Fitting a nanobody to a PIN domain surface

How should a binder meet a surface where greasy side chains lie among charged ones? Covering hydrocarbon is usually favorable, but taking water away from a charge is costly unless something compensates. This site on a PIN domain-containing protein from the Parcubacteria group poses that problem for a nanobody.

Target sequence: MRKRVSRIMAKKQTMYLETSVISAYFDFWKGNPPQQRYTRQFWKEIVPHHRVYISDICLQELSQAQEEWYRNYLDILRDIEIITATMTVNILARKYVSAGIIPKNKLNDANHLAIASLHRMDFLVSWNQEHIVRPHKIHQVIVFNRSQNIHIPTIVKPSDFL

Starting nanobody: QVQLVESGGGLVQSGDSLRLSCTASGRTLFIAIMGWYRQAPGKRRELVADIDTDGDTDYADSVKGRFTISRDNTKDTVYLQMNSLKPEDTAVYYCNAEKLYTGAQYWGKGTQVTVSS

Predicted structure:
Amino acid sequence: MRKRVSRIMAKKQTMYLETSVISAYFDFWKGNPPQQRYTRQFWKEIVPHHRVYISDICLQELSQAQEEWYRNYLDILRDIEIITATMTVNILARKYVSAGIIPKNKLNDANHLAIASLHRMDFLVSWNQEHIVRPHKIHQVIVFNRSQNIHIPTIVKPSDFL
Amino acid sequence: QVQLVESGGGLVQSGDSLRLSCTASGRTLFIAIMGWYRQAPGKRRELVADIDTDGDTDYADSVKGRFTISRDNTKDTVYLQMNSLKPEDTAVYYCNAEKLYTGAQYWGKGTQVTVSS
Repeated sequence: MRKRVSRIMAKKQTMYLETSVISAYFDFWKGNPPQQRYTRQFWKEIVPHHRVYISDICLQELSQAQEEWYRNYLDILRDIEIITATMTVNILARKYVSAGIIPKNKLNDANHLAIASLHRMDFLVSWNQEHIVRPHKIHQVIVFNRSQNIHIPTIVKPSDFL
Repeated sequence: QVQLVESGGGLVQSGDSLRLSCTASGRTLFIAIMGWYRQAPGKRRELVADIDTDGDTDYADSVKGRFTISRDNTKDTVYLQMNSLKPEDTAVYYCNAEKLYTGAQYWGKGTQVTVSS
């Protein structure tokens, strides 16, 4: 019998998905087939075991796509809970920018970090290895959030679960 | 996909202590059950100890009371503290990560532990 299955059944861990985890499911360009396959496997095998969230920032970013693609995104989001980004989220996001953790022209990336932090998500999941899922950036977020007594989400790629 | 790097093996005398380390890529400690396995010559690989994402541990009967598995999440590292070593503990020790929902297993290259009498 698996040890983890015999444990006291705890509440599902929470997971915030940054926009790339939705868009990579469809990979319209055929330019990254391994990432699309990992994303589809993640949605099939990992998402059902977690309490999963996106945000209105995600919807805003997805709405920049052609209408046909936006409809596809909404189909996989049908049962996903949506967090509304608040003024408090935006304030923290701007602090990440001021601290040099996120470039000022990438405020939406900072908003994703702030949402996951303030909403105390167990995981922040993203393909964005330039500004979010990068060891140096992860360390900067850990140090910053600890200094502010803010929750530190575990920042990972979808493939890290597989 | 998952890279596991063991260290800390070596040659010691019976009764000595040794501490093995396993550093994992990414945030593997948060999404996998981490474990130590060992394989002596002519024997099959056996579980020594494991630790889950919540810190719950389990041990093989042959090492209970002598070995302690632990983790340092800030260093992405799992340890095996081996006390009161016996010649029977001589083996290659392997770090393992088992993904929670897929059951996929990843292995380090192993580190040799040799206990002389």

All structures and binding changes here are computed, not measured. Numbering runs sequentially along each chain and follows no antibody scheme. Each step mutates the parent, meaning the best binder so far.

At the start, the binder's CDR1 loop lays R27, F30 and I31 across target F123, T154, V156, D160 and F161. In CDR3, binder E98 forms a salt bridge with target R4, binder K99 hydrogen bonds to the backbone of target D160, and binder Y101 rests against target I46, H49 and H50.

Q: Does mutating I to F at position 31, D to R at 54 and T to M at 102 improve binding?

A: No, a large regression is predicted. In the parent, I31 sits against target F123, D160 and F161, binder T102 meets target L162, and binder D54 has no steady partner. The variant cannot be placed reliably. Crowding by larger side chains is plausible, but no single mutation can be blamed.

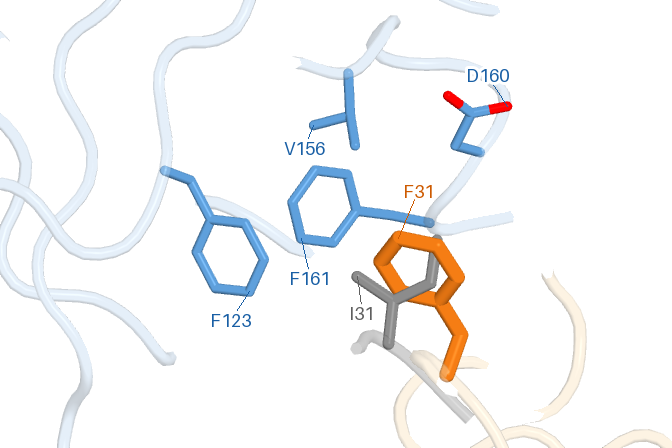
I to F at position 31, with the old side chain gray, the new one orange, and target F123, V156, D160 and F161 blue. Dashes in these pictures mark polar contacts in a single prediction; the discussion ignores those that don't recur across predictions.

Q: With D to F at position 54 and L to I at 100, is the binder stronger or weaker?

A: Stronger, by prediction, and it becomes the parent. Neither old residue has a steady contact. Now F54 in CDR2 lies against target I8, K11 and Q13, and binder I100 also reaches target I8, so both may help bury that helix face. The pose shifts too, and binder D52 replaces E98 in a salt bridge to target R4.

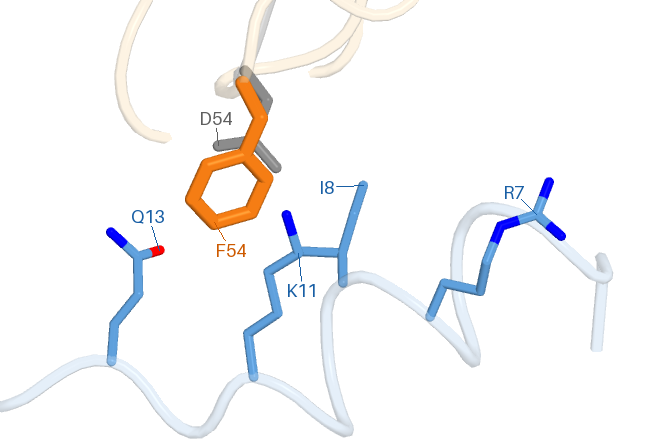
D to F at position 54, with target I8, K11 and Q13.

Q: Does mutating D to Q at position 58 and Y to T at 101 reduce binding?

A: Yes, predicted binding falls sharply, leaving no dependable pose. Binder D58 only grazes target R4, whereas binder Y101 nestles among target M9, I46, H49 and H50 and hydrogen bonds to the last. Threonine is probably too short to do the same.

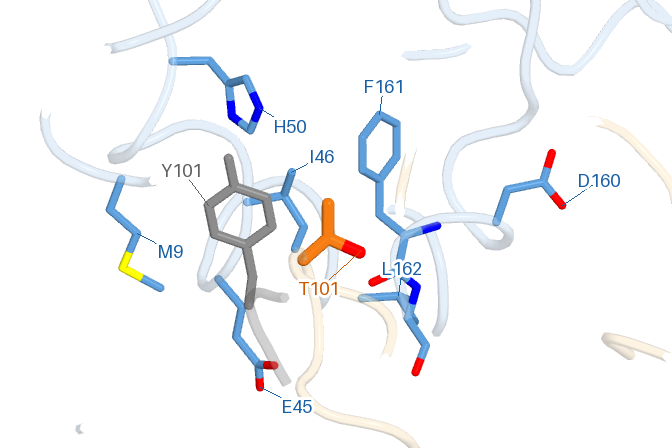
Y to T at position 101, overlaid on the parent's pose, with target M9, I46 and H50.

Q: Does F to T at position 54 disrupt association?

A: Yes, severely in the model. Threonine keeps target K11 but loses I8 and Q13, and the binder's CDR1 contacts rearrange. This lone mutation suggests that the ring's broad nonpolar surface matters at 54.

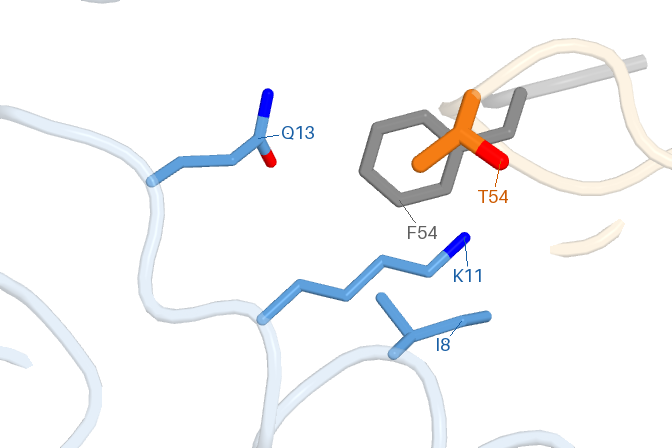
F to T at position 54, with target I8, K11 and Q13.

Q: Is it neutral to mutate F to W at position 30, D to G at 58 and K to F at 99?

A: No, it is predicted to be very detrimental. The parent's F30 touches target T154, and its K99 meets target L162 and the D160 backbone. Larger rings may fit poorly, and glycine may loosen CDR2, but there is no trustworthy pose to tell.

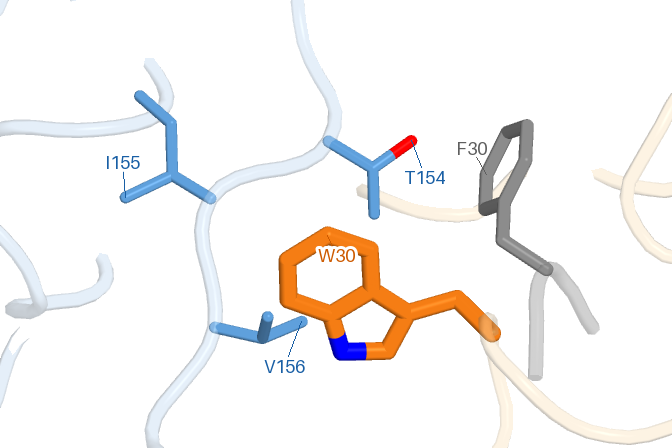
F to W at position 30, with target T154, I155 and V156.

Q: Would F to E at position 30, I to N at 31 and E to L at 98 strengthen the grip?

A: No, the modelled grip is far weaker. Binder E30 still meets target T154, while binder N31 hydrogen bonds to the backbone of target D160 but loses F123. Position 98 trades a salt bridge with target R2 for contact with M1. Burying polar groups beside a largely nonpolar patch may cost more than the new bond repays.

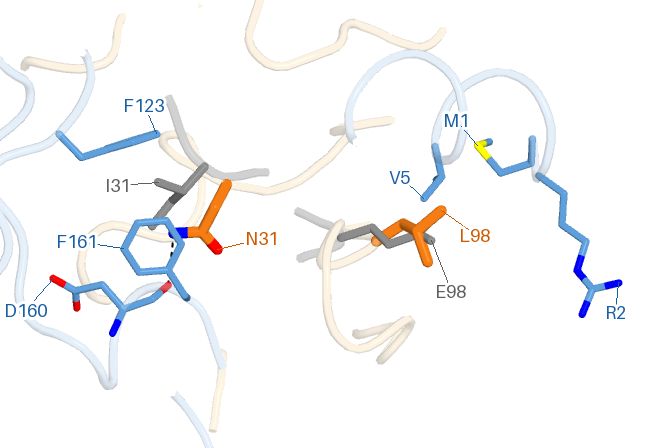
I to N at position 31 and E to L at 98, with target M1, R2, F123, D160 and F161.

Q: Does mutating I to A at position 33, D to T at 50 and Y to R at 101 bring an improvement?

A: No, the model gives a steep regression and no reliable placement. The parent uses I33 against target I8, its D50 in a salt bridge with target R4, and its Y101 against the target histidines. All three interactions are put at risk together.

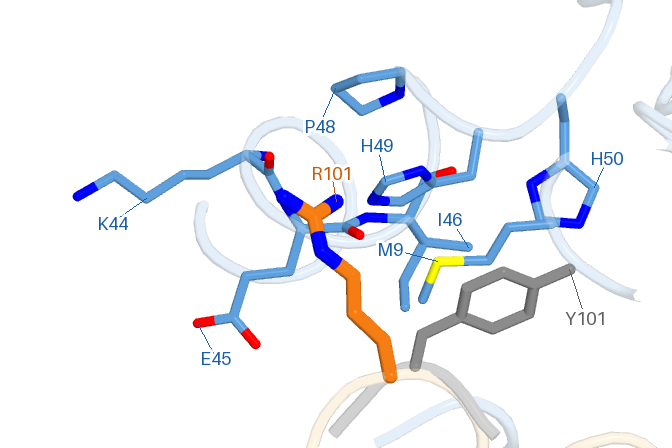
Y to R at position 101, overlaid on the parent's pose, with target E45, I46, H49 and H50.

Q: Does R to G at position 27 make a stronger binder or a weaker one?

A: A much weaker one is predicted, with its pose uncertain. Binder R27 lies along target T154 and V156, a reminder that arginine offers packing surface as well as charge. Glycine removes both and may also make CDR1 too flexible.

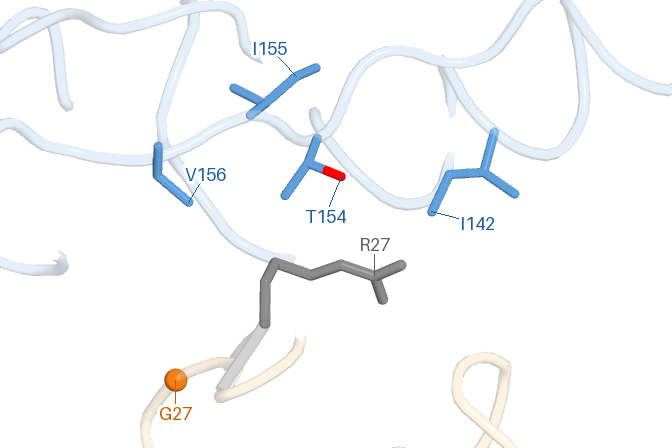
R to G at position 27, overlaid on the parent's pose, with target T154, I155 and V156.

Q: Is binding reduced by D to Y at position 50, D to G at 52 and Y to E at 106?

A: Yes, computed binding drops greatly, and no convincing complex emerges. Both parent aspartates pair with target R4, while binder Y106 merely brushes target L162. Removing two of the arginine's countercharges at once is a likely cost.

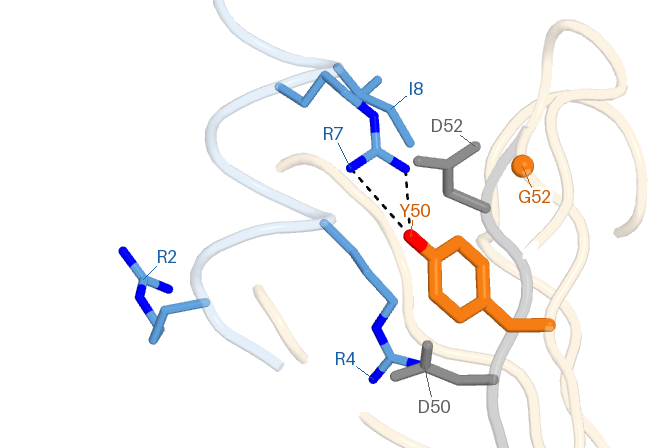
D to Y at position 50 and D to G at 52, with target R2, R4 and I8.

Q: Do F to L at position 30, I to E at 33 and Y to W at 101 disrupt association?

A: Yes, the predicted disruption is severe. With the pose unresolved, only the parent offers clues: E33 would put a charge beside target I8, and binder W101 would bring extra bulk without tyrosine's hydroxyl.

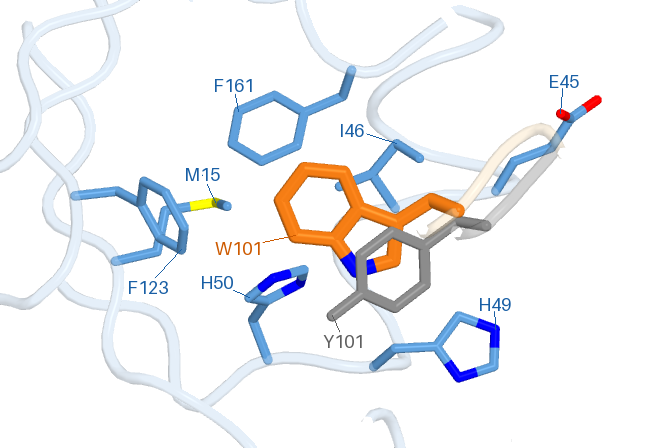
Y to W at position 101, overlaid on the parent's pose, with target I46, H49 and H50.

Q: Is the combination of F to L at position 30, I to Y at 51 and D to S at 56 neutral?

A: No, it is highly detrimental in the model. Binder L30 gives up target T154, binder R27 loses target V156, and binder F54 loses target K11. New contacts with target R2 and R4, including a backbone hydrogen bond from binder S56, apparently fail to compensate.

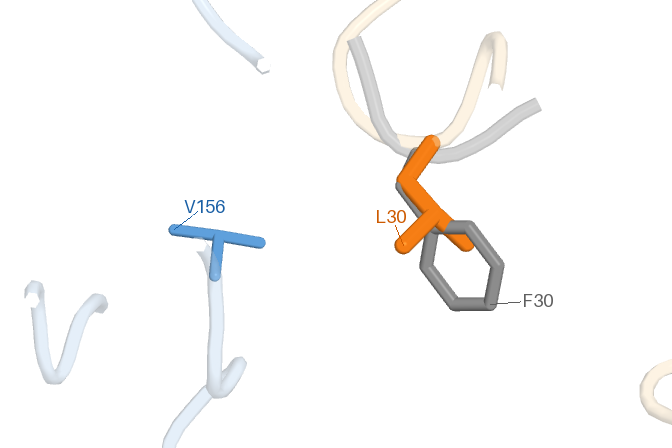
F to L at position 30, with the parent overlaid on the new pose beside target V156.

Q: Would I to L at position 31, D to S at 52 and Y to F at 101 tighten the grip?

A: No, the expected grip is much weaker, with no settled pose. These modest-looking mutations remove a charge that pairs with target R4 and the hydroxyl near target H50, while reshaping the side chain against target F161. Any of them could contribute.

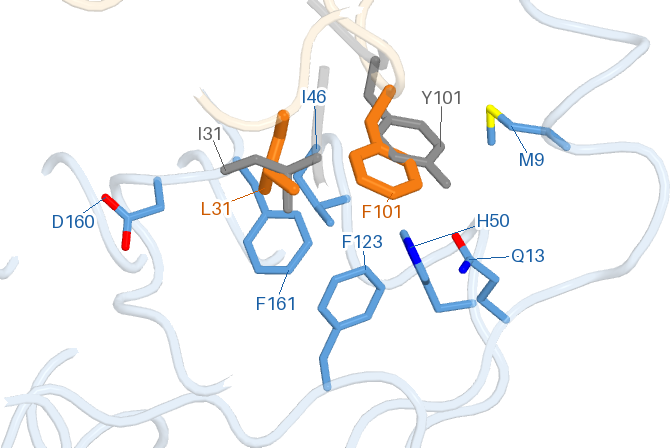
Y to F at position 101 and I to L at 31, with target I46, H50, F123 and F161.

Q: Does mutating I to T at position 51 and F to H at 54 improve binding?

A: No, a regression is predicted. Position 51 only skims target R4 either way. Binder H54 keeps target I8 and K11 but loses Q13. The setback is milder than with threonine at 54, suggesting that a smaller, polar ring partly replaces phenylalanine.

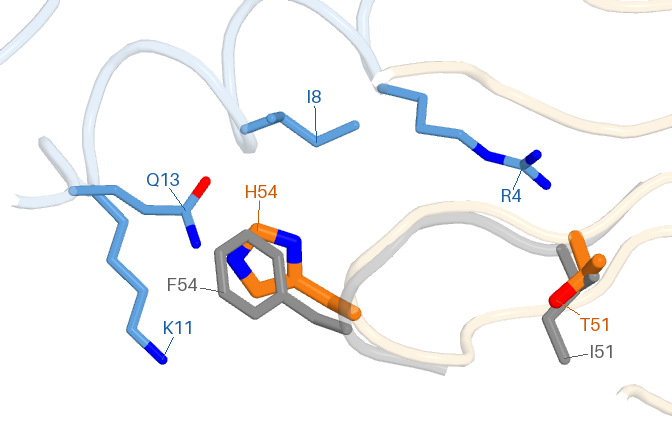
F to H at position 54 and I to T at 51, with target R4, I8, K11 and Q13.

Q: With F to N at position 30 and T to Q at 57, is the binder stronger or weaker?

A: Far weaker in the model, which cannot place it with confidence. The parent's T57 hardly reaches target R4, so losing the ring against target T154 seems the likelier cause.

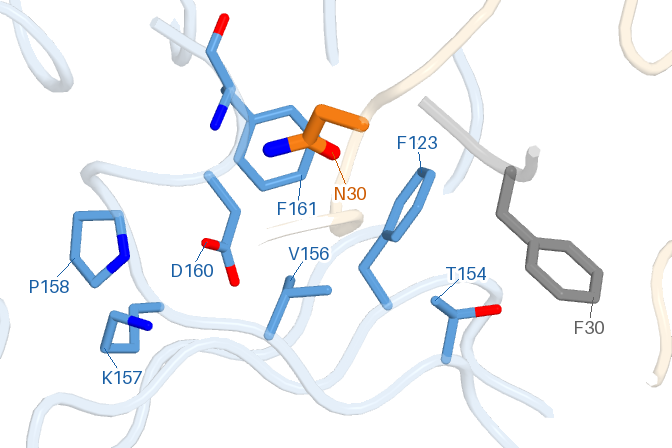
F to N at position 30, overlaid on the parent's pose, with target T154 and V156.

Q: Do D to W at position 50, T to Q at 53 and E to Y at 98 reduce binding?

A: No, they increase predicted binding, and all three pass into the new parent. Salt bridges to target R4 and R2 give way to packing: binder W50 covers target M1 and R4, binder Y98 meets target M1 and V5, and binder Q53 reaches target I8. The added burial may outweigh the lost ion pairs, especially as binder D52 remains to balance target R4.

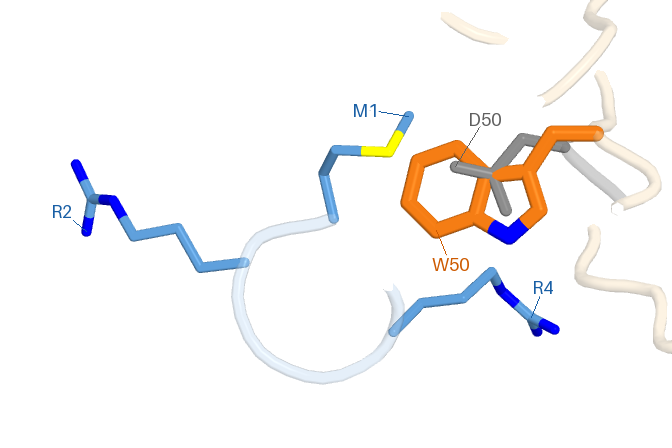
D to W at position 50, with target M1, R2 and R4.

Q: Is association disrupted by F to V at position 30, D to W at 58 and Y to K at 101?

A: Yes, heavily by prediction, and no clear pose remains. Lysine probably cannot reproduce tyrosine's flat face against target M9, I46, H49 and H50, though the other mutations may share the blame.

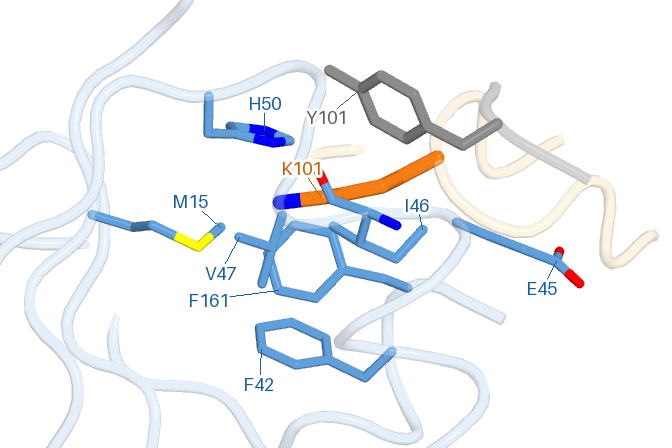
Y to K at position 101, overlaid on the parent's pose, with target E45, I46 and H50.

Q: Is I to V at position 31 a neutral change?

A: No, it is predicted to be beneficial, and this variant becomes the parent. One carbon smaller, V31 keeps target D160 and F161 but lets go of F123. Binder R27 gains target I138, D160 and a hydrogen bond to the I155 backbone. The trim may let CDR1 settle better, although some contacts with target R4 and I8 are lost.

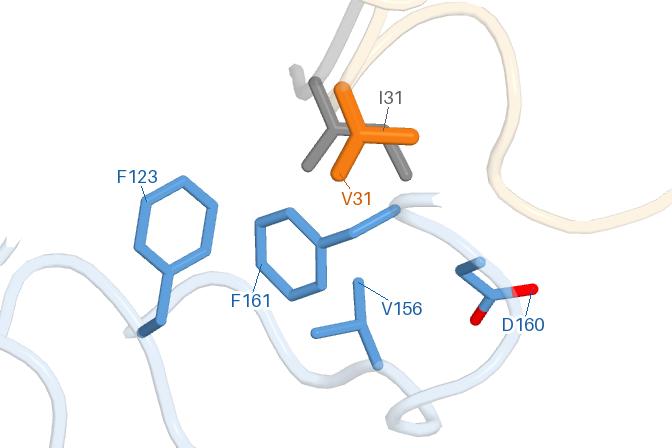
I to V at position 31, with target F123, V156, D160 and F161.

Q: Would Y to W at position 98 and Y to F at 101 strengthen the grip?

A: No, the computed grip weakens greatly. Position 98 exchanges target V5 for M1. Binder F101 still touches target M9, H49 and H50, but loses I46 and the hydrogen bond to H50. The hydroxyl may well matter, though this step does not isolate it.

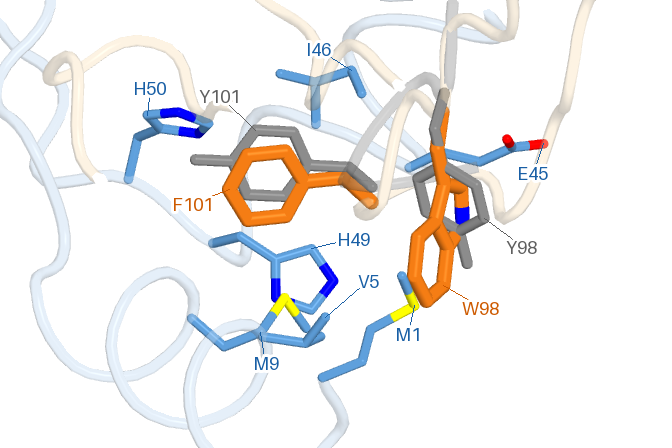
Y to F at position 101 and Y to W at 98, with target M1, V5, I46 and H50.

The best design carries V31, W50, Q53, F54, Y98 and I100, and is predicted to bind far better than the start, through a confidently modelled interface.

Final nanobody: QVQLVESGGGLVQSGDSLRLSCTASGRTLFVAIMGWYRQAPGKRRELVAWIDQFGDTDYADSVKGRFTISRDNTKDTVYLQMNSLKPEDTAVYYCNAYKIYTGAQYWGKGTQVTVSS

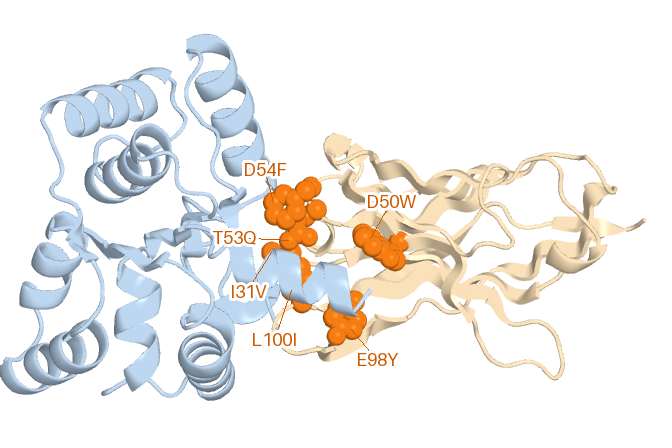
The final complex, with the target pale blue, the binder pale orange and side chains that differ from the start as orange spheres.

The predictions favor nonpolar and aromatic cover for the target's N-terminal helix and the residues beside it. Binder F54 against target I8, K11 and Q13 has direct support, while binder W50, Q53, Y98 and I100 are supported only in combinations. Alongside this packing, binder D52 and D56 supply countercharges for target R4.

In CDR1, the predictions favor a long R27 along the target strand around V156, an aromatic residue at 30 and a compact, nonpolar V31. In CDR3, they favor keeping K99 by the target D160 backbone and tyrosine at 101 bonded to target H50. Every variant altering binder position 30 or 101 fares much worse, though always with other mutations present. The changes to avoid are stripping the side chain from 27, making 54 small or polar, and replacing well-packed nonpolar or aromatic residues with charges.